# A helical minibinder against a bacterial TrmB domain protein

The starting design is a 79-residue minibinder that lays its first helix across strands, loops and a helical face of its target, a bacterial transcription regulator TrmB N-terminal domain-containing protein.

Target sequence: MKLEEALKEIGLNEKEAKIYLAVLEIGRGTVQSISQKAETKRPNTYVVLEDLRKKGLVSLINESEKVTYTAESPKKILEAQQKKEKIMKENLPELLAIFNTQKEKPKVRFYESEDRLVDLYDDIFKSKKVDIFGSINSISASILDKIWWSLEKVRKNKIEVREVLQADKESIDYAKKYSSENHKIKIAPESVIFPSDNILYENKLVIFSYKDIPMAVVIESDDVATTYKSMFEIMWGNLE

Starting binder sequence: GDDDDDDDFAIIAAAEIYAALVVLAIIADKKGLITPSVLQKISQTFDSLSKGNVSKAFSVLLKLLRLLKKIADDDDDDN

Co-folded model of the target and the binder:
Amino acid sequence: MKLEEALKEIGLNEKEAKIYLAVLEIGRGTVQSISQKAETKRPNTYVVLEDLRKKGLVSLINESEKVTYTAESPKKILEAQQKKEKIMKENLPELLAIFNTQKEKPKVRFYESEDRLVDLYDDIFKSKKVDIFGSINSISASILDKIWWSLEKVRKNKIEVREVLQADKESIDYAKKYSSENHKIKIAPESVIFPSDNILYENKLVIFSYKDIPMAVVIESDDVATTYKSMFEIMWGNLE
Amino acid sequence: GDDDDDDDFAIIAAAEIYAALVVLAIIADKKGLITPSVLQKISQTFDSLSKGNVSKAFSVLLKLLRLLKKIADDDDDDN
Repeated sequence: MKLEEALKEIGLNEKEAKIYLAVLEIGRGTVQSISQKAETKRPNTYVVLEDLRKKGLVSLINESEKVTYTAESPKKILEAQQKKEKIMKENLPELLAIFNTQKEKPKVRFYESEDRLVDLYDDIFKSKKVDIFGSINSISASILDKIWWSLEKVRKNKIEVREVLQADKESIDYAKKYSSENHKIKIAPESVIFPSDNILYENKLVIFSYKDIPMAVVIESDDVATTYKSMFEIMWGNLE
Repeated sequence: GDDDDDDDFAIIAAAEIYAALVVLAIIADKKGLITPSVLQKISQTFDSLSKGNVSKAFSVLLKLLRLLKKIADDDDDDN
């Protein structure tokens, strides 16, 4: 990572990063000498130097009618980040307490992008029990290829999986191929259509949609998961 | 935020309507209650959910439930 890019990652804008580096390289300079080094216009350089001074990254030196700027040590940038970290660590228990007060309220999260959806499948198949209803047809071909190894986890780790699948060719072929003692698959009646995949694990319900833009919704709630589990048990018990 | 909470409840309601619809369809099929009218209401409920119209999906689901009850009651009367 280039130094300018590193400074931008930690909160400086492009001009601030360029001008701070220019002051570091010169050591000490007037607005004119800094603007020449940074290749910026003098009025912009002055404004940015004042912004950097307010941030504590440059200091103004007024010696006998001559105004120059010097950079504060780069260690001060590190110290500011360490101070921010300390503040967060000291307040984290109270922030977590507030967060945990909302534990009984449902949490709804949206996941977009193929990589995030693949990561979500990986998380699902870290658990010991997974209940699914959906259709193999609905899964995007590119995502299906990337989650193939999740099927190996079910077999190798003896994850208990129950699936209720749509009565289509792809889902029936899948059921024949992957059914096992720990991976039980039932086919729903032809009157039932599953336009999305629904996965229940732990206290979470995940709904995948592949129709337009692949996305997932994760609902984390003990109450919602219990309700959905009860409905899944009715589905399961009424199929052969 | 305030709007986020309402959106979250709508999403949860949609998910529960969807699962309830699947349960009803499976039970209706097992009891031999699937007619073209029942299939149409199942399709309408899915269509409403896919368009994000949770209120309409719930309304159609209730109509589906009433239709299934009527079909089941008519079969009992004929027996």

Early in that helix, binder Asp8, Ile11 and Ile12 rest on the target's strands around Val108. In the middle, binder Tyr18 reaches target Phe133 and Pro195, while binder Ala19 and Val23 face the target helix carrying Tyr228, Met231 and Met235. The binder's second helix sits alongside, with its Leu39 and Phe46 on the target loop at Ser191 and Pro195.

All structures and effects here are computed, not measured: each outcome comes from comparing predicted interfaces. Every variant is built on the best design so far, called the reference, and judged against it.

## The target helix and the loop beside it

The first variant puts arginine in place of binder Glu16, which only grazes target Val224, Thr227, Tyr228 and Met231. It ranks far lower than the starting design, and the prediction cannot place the binder with confidence. The patch is largely nonpolar, so a long, positively charged side chain is probably a poor match. Glu16 stays.

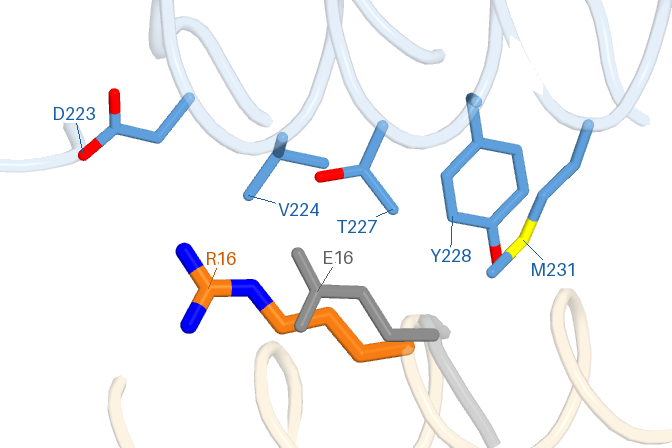
Arginine in place of binder Glu16 near target Val224, Thr227, Tyr228 and Met231, with the old side chain gray, the new one orange and target residues blue. Dashes in these pictures mark polar contacts in a single prediction; the discussion ignores those that don't recur across predictions.

The next variant combines four binder mutations: glycine in place of Asp4, phenylalanine in place of Glu16, glutamine in place of Ala20 and tryptophan in place of Phe46. Asp4 has no consistent partner, Glu16 skims the patch just described, Ala20 brushes target Met231, and Phe46 lies on target Pro195.

This combination ranks higher and becomes the reference, with all four mutations carried forward. Binder Phe16 now packs against target Val224, Thr227, Tyr228 and Met231, while the other three positions behave much as before. An aromatic ring covering that nonpolar patch is a plausible source of the gain, but no variant isolates it.

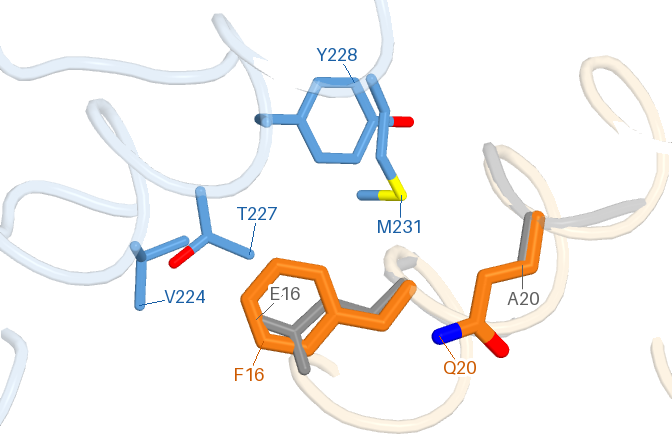
Phenylalanine in place of binder Glu16 and glutamine in place of Ala20, with target Val224, Thr227, Tyr228 and Met231.

Toward the far end of the helix, histidine goes in place of binder Asp29, which rests against target Pro189. The result is expected to be a much weaker binder, has no reliable docking position, and is dropped. The ring may be too bulky here, or the negative charge may matter; the proline contact alone does not explain so large an effect.

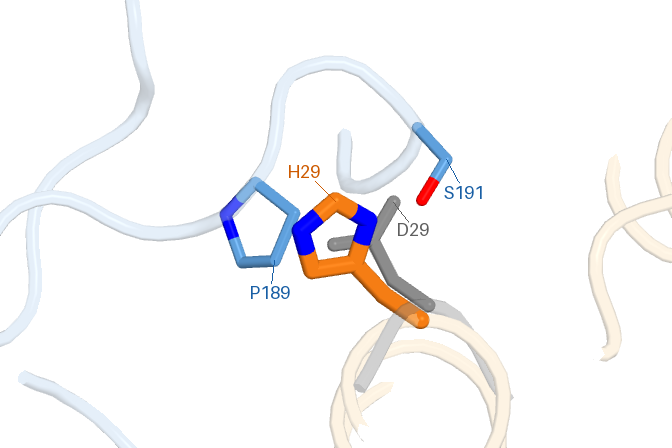
Histidine in place of binder Asp29, beside target Pro189 and Ser191.

## The middle of the binder's first helix

Serine in place of binder Val22 alters a side chain that lies against target Phe194 and Met235. The ranking is about the same, and the reference keeps valine. Serine reaches both of those residues, and small shifts appear elsewhere: binder Asp29 gains a hydrogen bond to target Ser191, and binder Ile26 trades target Asn238 for Val192. The site seems to accept a small side chain of either polarity.

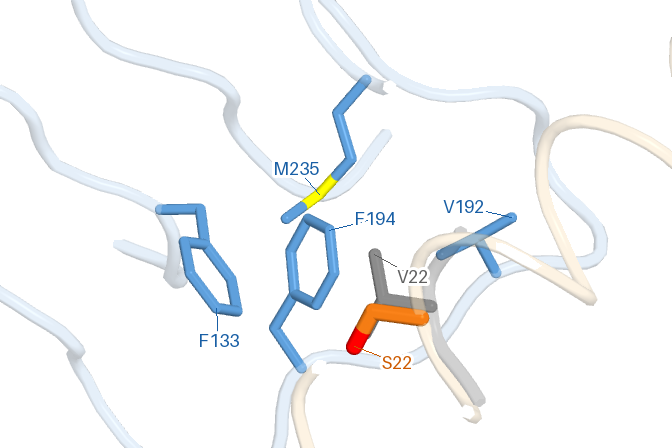
Serine in place of binder Val22, among target Phe133, Val192, Phe194 and Met235.

Next comes asparagine in place of binder Tyr18, whose ring contacts target Phe133, Pro195 and Asn198 and which hydrogen-bonds to target Ser196, including its backbone. This variant ranks far lower, with no dependable pose, so tyrosine remains. The likely reading is that this reference relies on interactions that a much shorter side chain cannot reach.

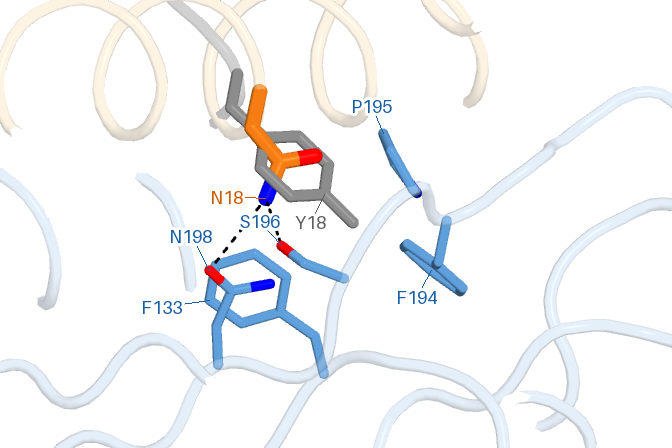
Asparagine in place of binder Tyr18, with target Phe133, Pro195, Ser196 and Asn198.

One residue along, asparagine goes in place of binder Ala19, whose methyl group sits against target Tyr228 and Met231. A much weaker binder is expected, and its placement on the target becomes uncertain. The two helices probably approach too closely here for a larger, polar group. Alanine is retained.

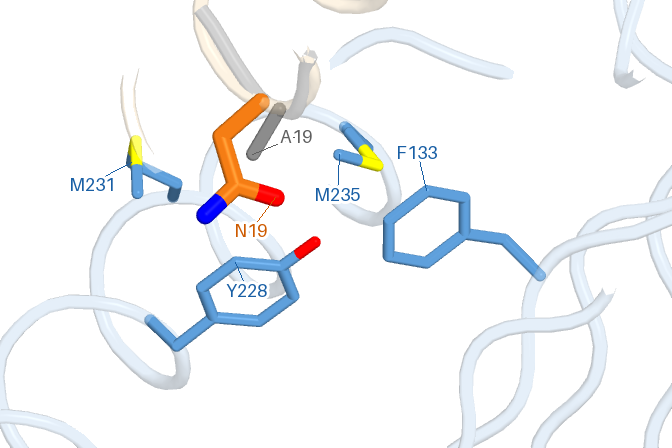
Asparagine in place of binder Ala19, overlaid on the earlier design's pose, with target Phe133, Tyr228, Met231 and Met235.

## Over the target's strands

Another variant has asparagine in place of binder Ala15, whose contribution so far is a backbone hydrogen bond to target Tyr228. It ranks higher and takes over as the reference. The new amide hydrogen-bonds to target Ser196, Asn198 and Tyr228 and lies against Ile207. Nearby contacts rearrange: binder Asp8 moves from target Val108 to Phe110, binder Ile11 leaves Phe110, and binder Asp5 loses a salt bridge to target Lys105.

An amide can both donate and accept hydrogen bonds, which probably suits this cluster of polar groups. Burying a polar side chain generally pays only when partners are there to replace the water it gives up.

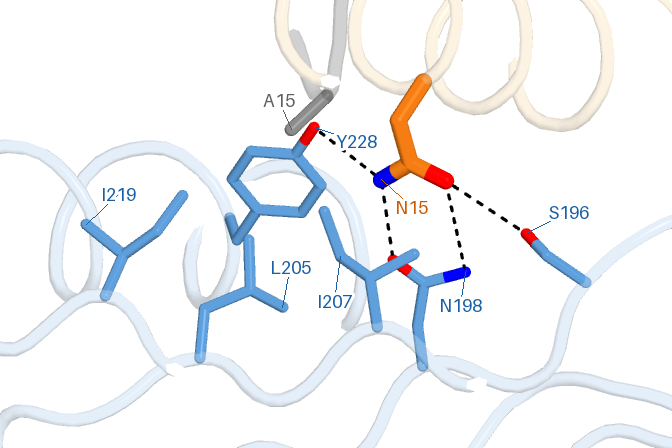
Asparagine in place of binder Ala15, among target Ser196, Asn198, Ile207 and Tyr228.

A turn earlier, phenylalanine goes in place of binder Ile11, which by now makes only glancing contact with target Val217. This is expected to be a stronger binder, and the mutation is carried forward. The ring settles onto target Ile207, Ser209, Met215 and Val217, apparently spanning a gap to a mostly hydrophobic strand surface that isoleucine was too short to cover.

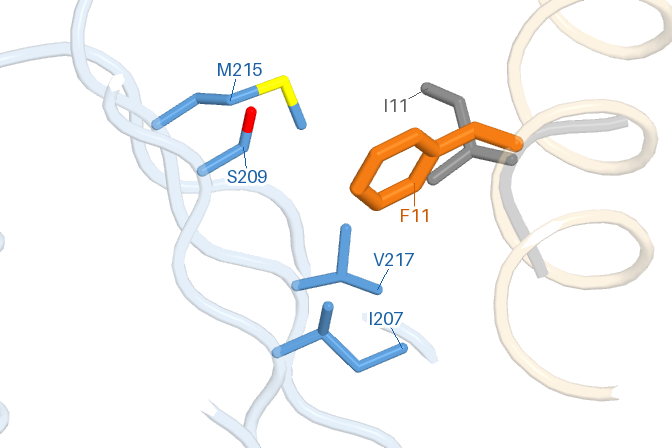
Phenylalanine in place of binder Ile11, with target Ile207, Ser209, Met215 and Val217.

Valine is then tried in place of binder Asn15, the partner of target Ser196, Asn198, Tyr228 and Ile207. It ranks far below the reference, yields no convincing complex, and is discarded. Valine cannot make the side-chain hydrogen bonds, but neither could alanine, which still docked. Its branched, nonpolar bulk may also crowd the target's polar groups while leaving them unsatisfied.

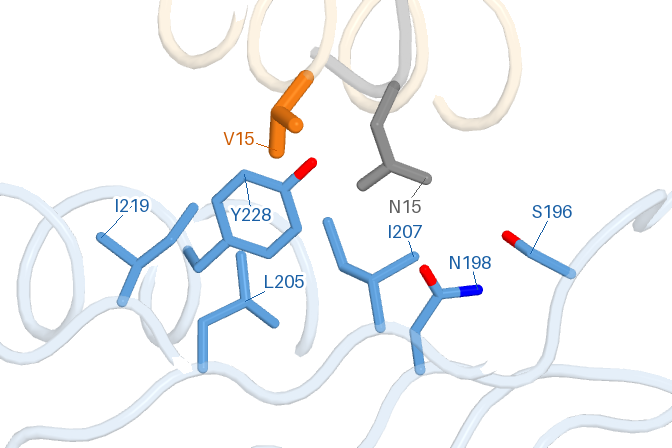
Valine in place of binder Asn15, near target Ser196, Asn198, Ile207 and Tyr228.

A broader variant gives the binder methionine in place of Asp8, isoleucine in place of Asn15, tryptophan in place of Tyr18 and asparagine in place of Leu39. In the reference, Asp8 touches target Phe110 and Asn15 occupies the polar cluster. Tyr18 lies on target Phe133, Phe194 and Pro195 and bonds to the Ser196 backbone, while Leu39 just reaches target Ser191.

The expectation is a far weaker binder, with no trustworthy pose, and none of the four is kept. Isoleucine at position 15 is a reasonable suspect, given its resemblance to valine, but the effects cannot be separated.

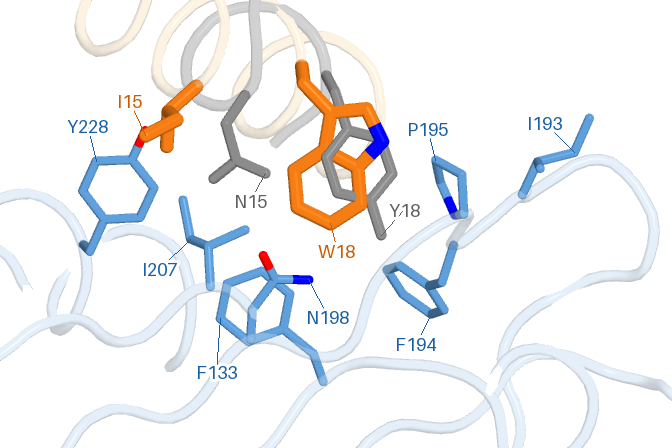
Tryptophan in place of binder Tyr18 and isoleucine in place of Asn15, with target Phe133, Phe194, Pro195, Asn198, Ile207 and Tyr228.

## The helical and loop flanks

Leucine in place of binder Val23 enlarges a residue nestled among target Met231, Ile234 and Met235. The variant ranks lower, so valine stays. Leucine meets the same partners, but binder Phe16 loses its contact with target Thr227. The added bulk may nudge the helices apart without reaching anything new.

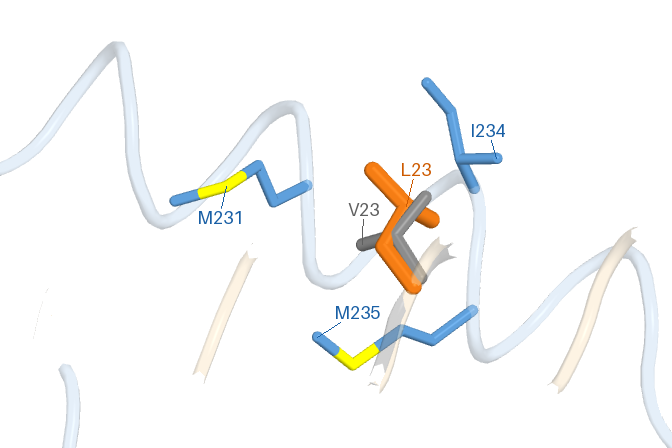
Leucine in place of binder Val23, against target Met231, Ile234 and Met235.

On the second helix, tyrosine goes in place of binder Trp46, which rests on target Pro195. This one ranks higher and is adopted as the reference. Tyr46 packs against target Ile193 and hydrogen-bonds to its backbone. Neither phenylalanine nor tryptophan made that bond, which suggests that the gain comes from a hydroxyl held at the right distance from the loop.

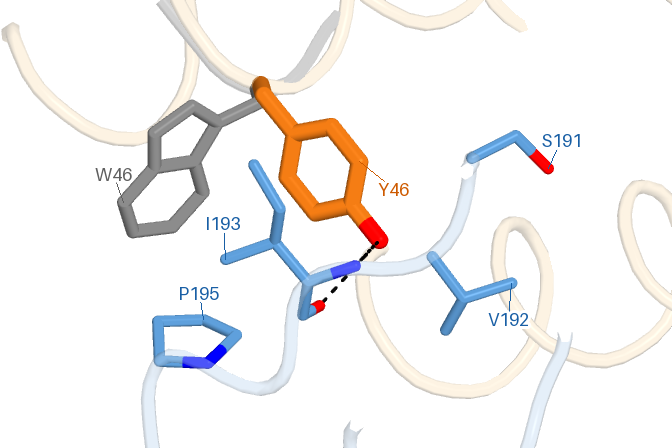
Tyrosine in place of binder Trp46, beside target Ser191, Val192, Ile193 and Pro195.

## The polar cluster and the adjoining loop

Threonine now goes in place of binder Asn15, which is still bonded to target Ser196, Asn198 and Tyr228 and touching Ile207. It is expected to be a weaker binder and is not kept. The Ile207 contact survives, but those hydrogen bonds do not. Elsewhere, binder Phe16 leaves target Thr227 and binder Tyr46 picks up target Pro195. Polarity alone seems insufficient, presumably because the hydroxyl lacks the amide's reach and geometry.

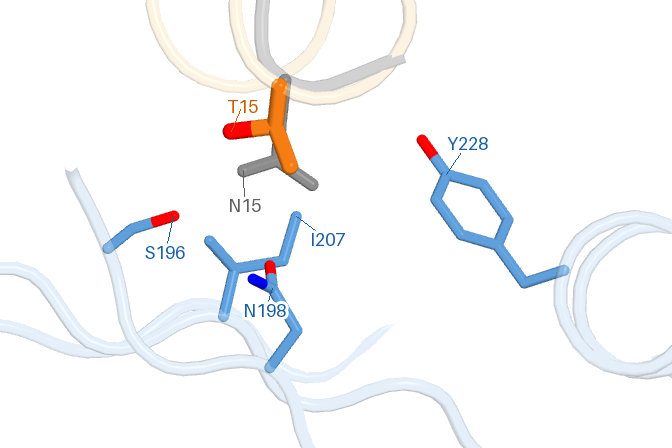
Threonine in place of binder Asn15, with target Ser196, Asn198, Ile207 and Tyr228.

Glutamate in place of binder Asp29 keeps the charge and adds one methylene beside target Pro189. The variant ranks far lower, leaving aspartate in the reference. Glutamate still touches the proline, but binder Val22 loses target Met235, binder Ile26 loses target Asn238, and the bond to the target Ile193 backbone passes from binder Tyr46 to Tyr18. Some contacts are gained, such as binder Ile12 with target Phe110. Taken with the histidine result, this suggests that a larger residue here disturbs how the binder sits, though the local contacts do not show why.

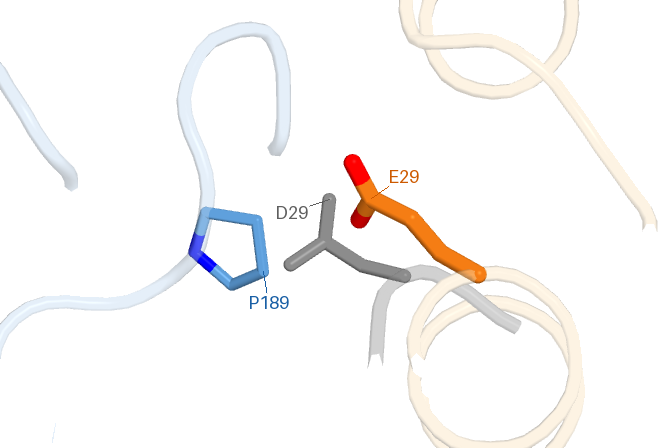
Glutamate in place of binder Asp29, next to target Pro189.

Asparagine in place of binder Tyr18 comes up again, now in a reference where the tyrosine contacts only target Pro195. The two designs rank about level, and tyrosine is retained. Asn18 keeps the proline contact and adds a hydrogen bond to the backbone of target Ile193.

The same mutation was very costly earlier. Since then, binder Asn15 has taken over target Ser196 and Asn198, and binder Phe11 and Tyr46 have added their own contacts, so the interface probably depends less on position 18.

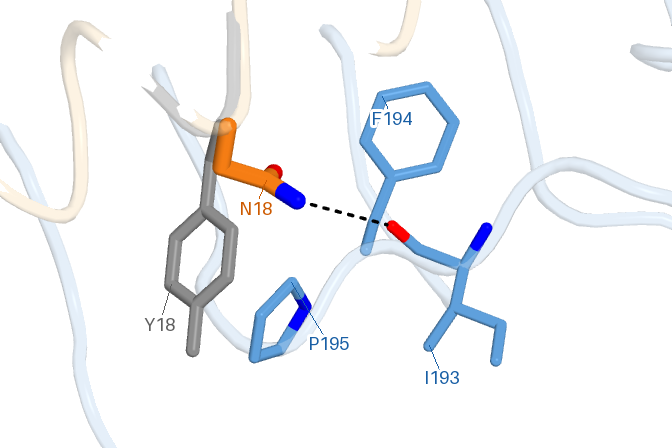
Asparagine in place of binder Tyr18, with target Ile193, Phe194 and Pro195.

## The interface as a whole

The best design is the reference established by Tyr46, which also carries Gly4, Phe11, Asn15, Phe16 and Gln20. It ranks far higher than the starting design, and its interface is predicted with confidence.

Final binder sequence: GDDGDDDDFAFIAANFIYAQLVVLAIIADKKGLITPSVLQKISQTYDSLSKGNVSKAFSVLLKLLRLLKKIADDDDDDN

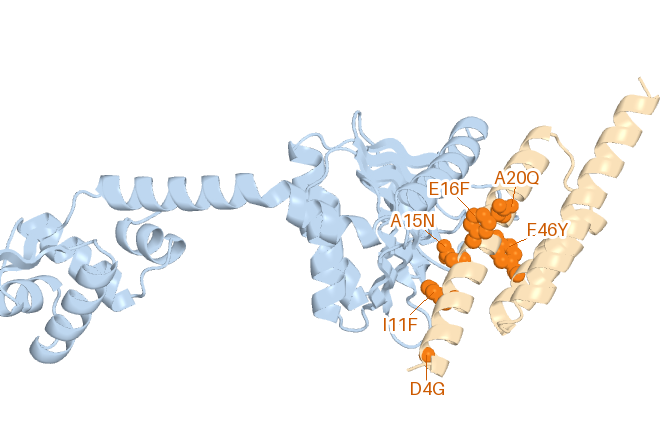
The whole final complex, with the target pale blue, the binder pale orange and side chains that differ from the start as orange spheres.

The predictions favor a helix with a mostly hydrophobic face and a well-matched polar center. That center is binder Asn15, whose amide pairs with target Ser196, Asn198 and Tyr228. Aromatic rings flank it: binder Phe11 covers the target strands around Ile207 and Val217, and binder Phe16 covers the target helix around Tyr228 and Met231, although Phe16 was introduced only alongside other mutations. From the second helix, binder Tyr46 offers both a ring and a hydrogen bond to the target loop at Ile193.

Farther along the first helix, the predictions favor keeping binder Ala19, Val23 and Asp29 compact, with Ile26 and Ile27 continuing the nonpolar face toward target Met235 and Ile234. Binder position 22 accepts valine or serine, and position 18 tolerates asparagine only in the later, better-supported interface. The changes to avoid in the binder are arginine at 16, beta-branched residues at 15, asparagine at 19, and extra bulk at 23 or 29, even when the substitution looks conservative.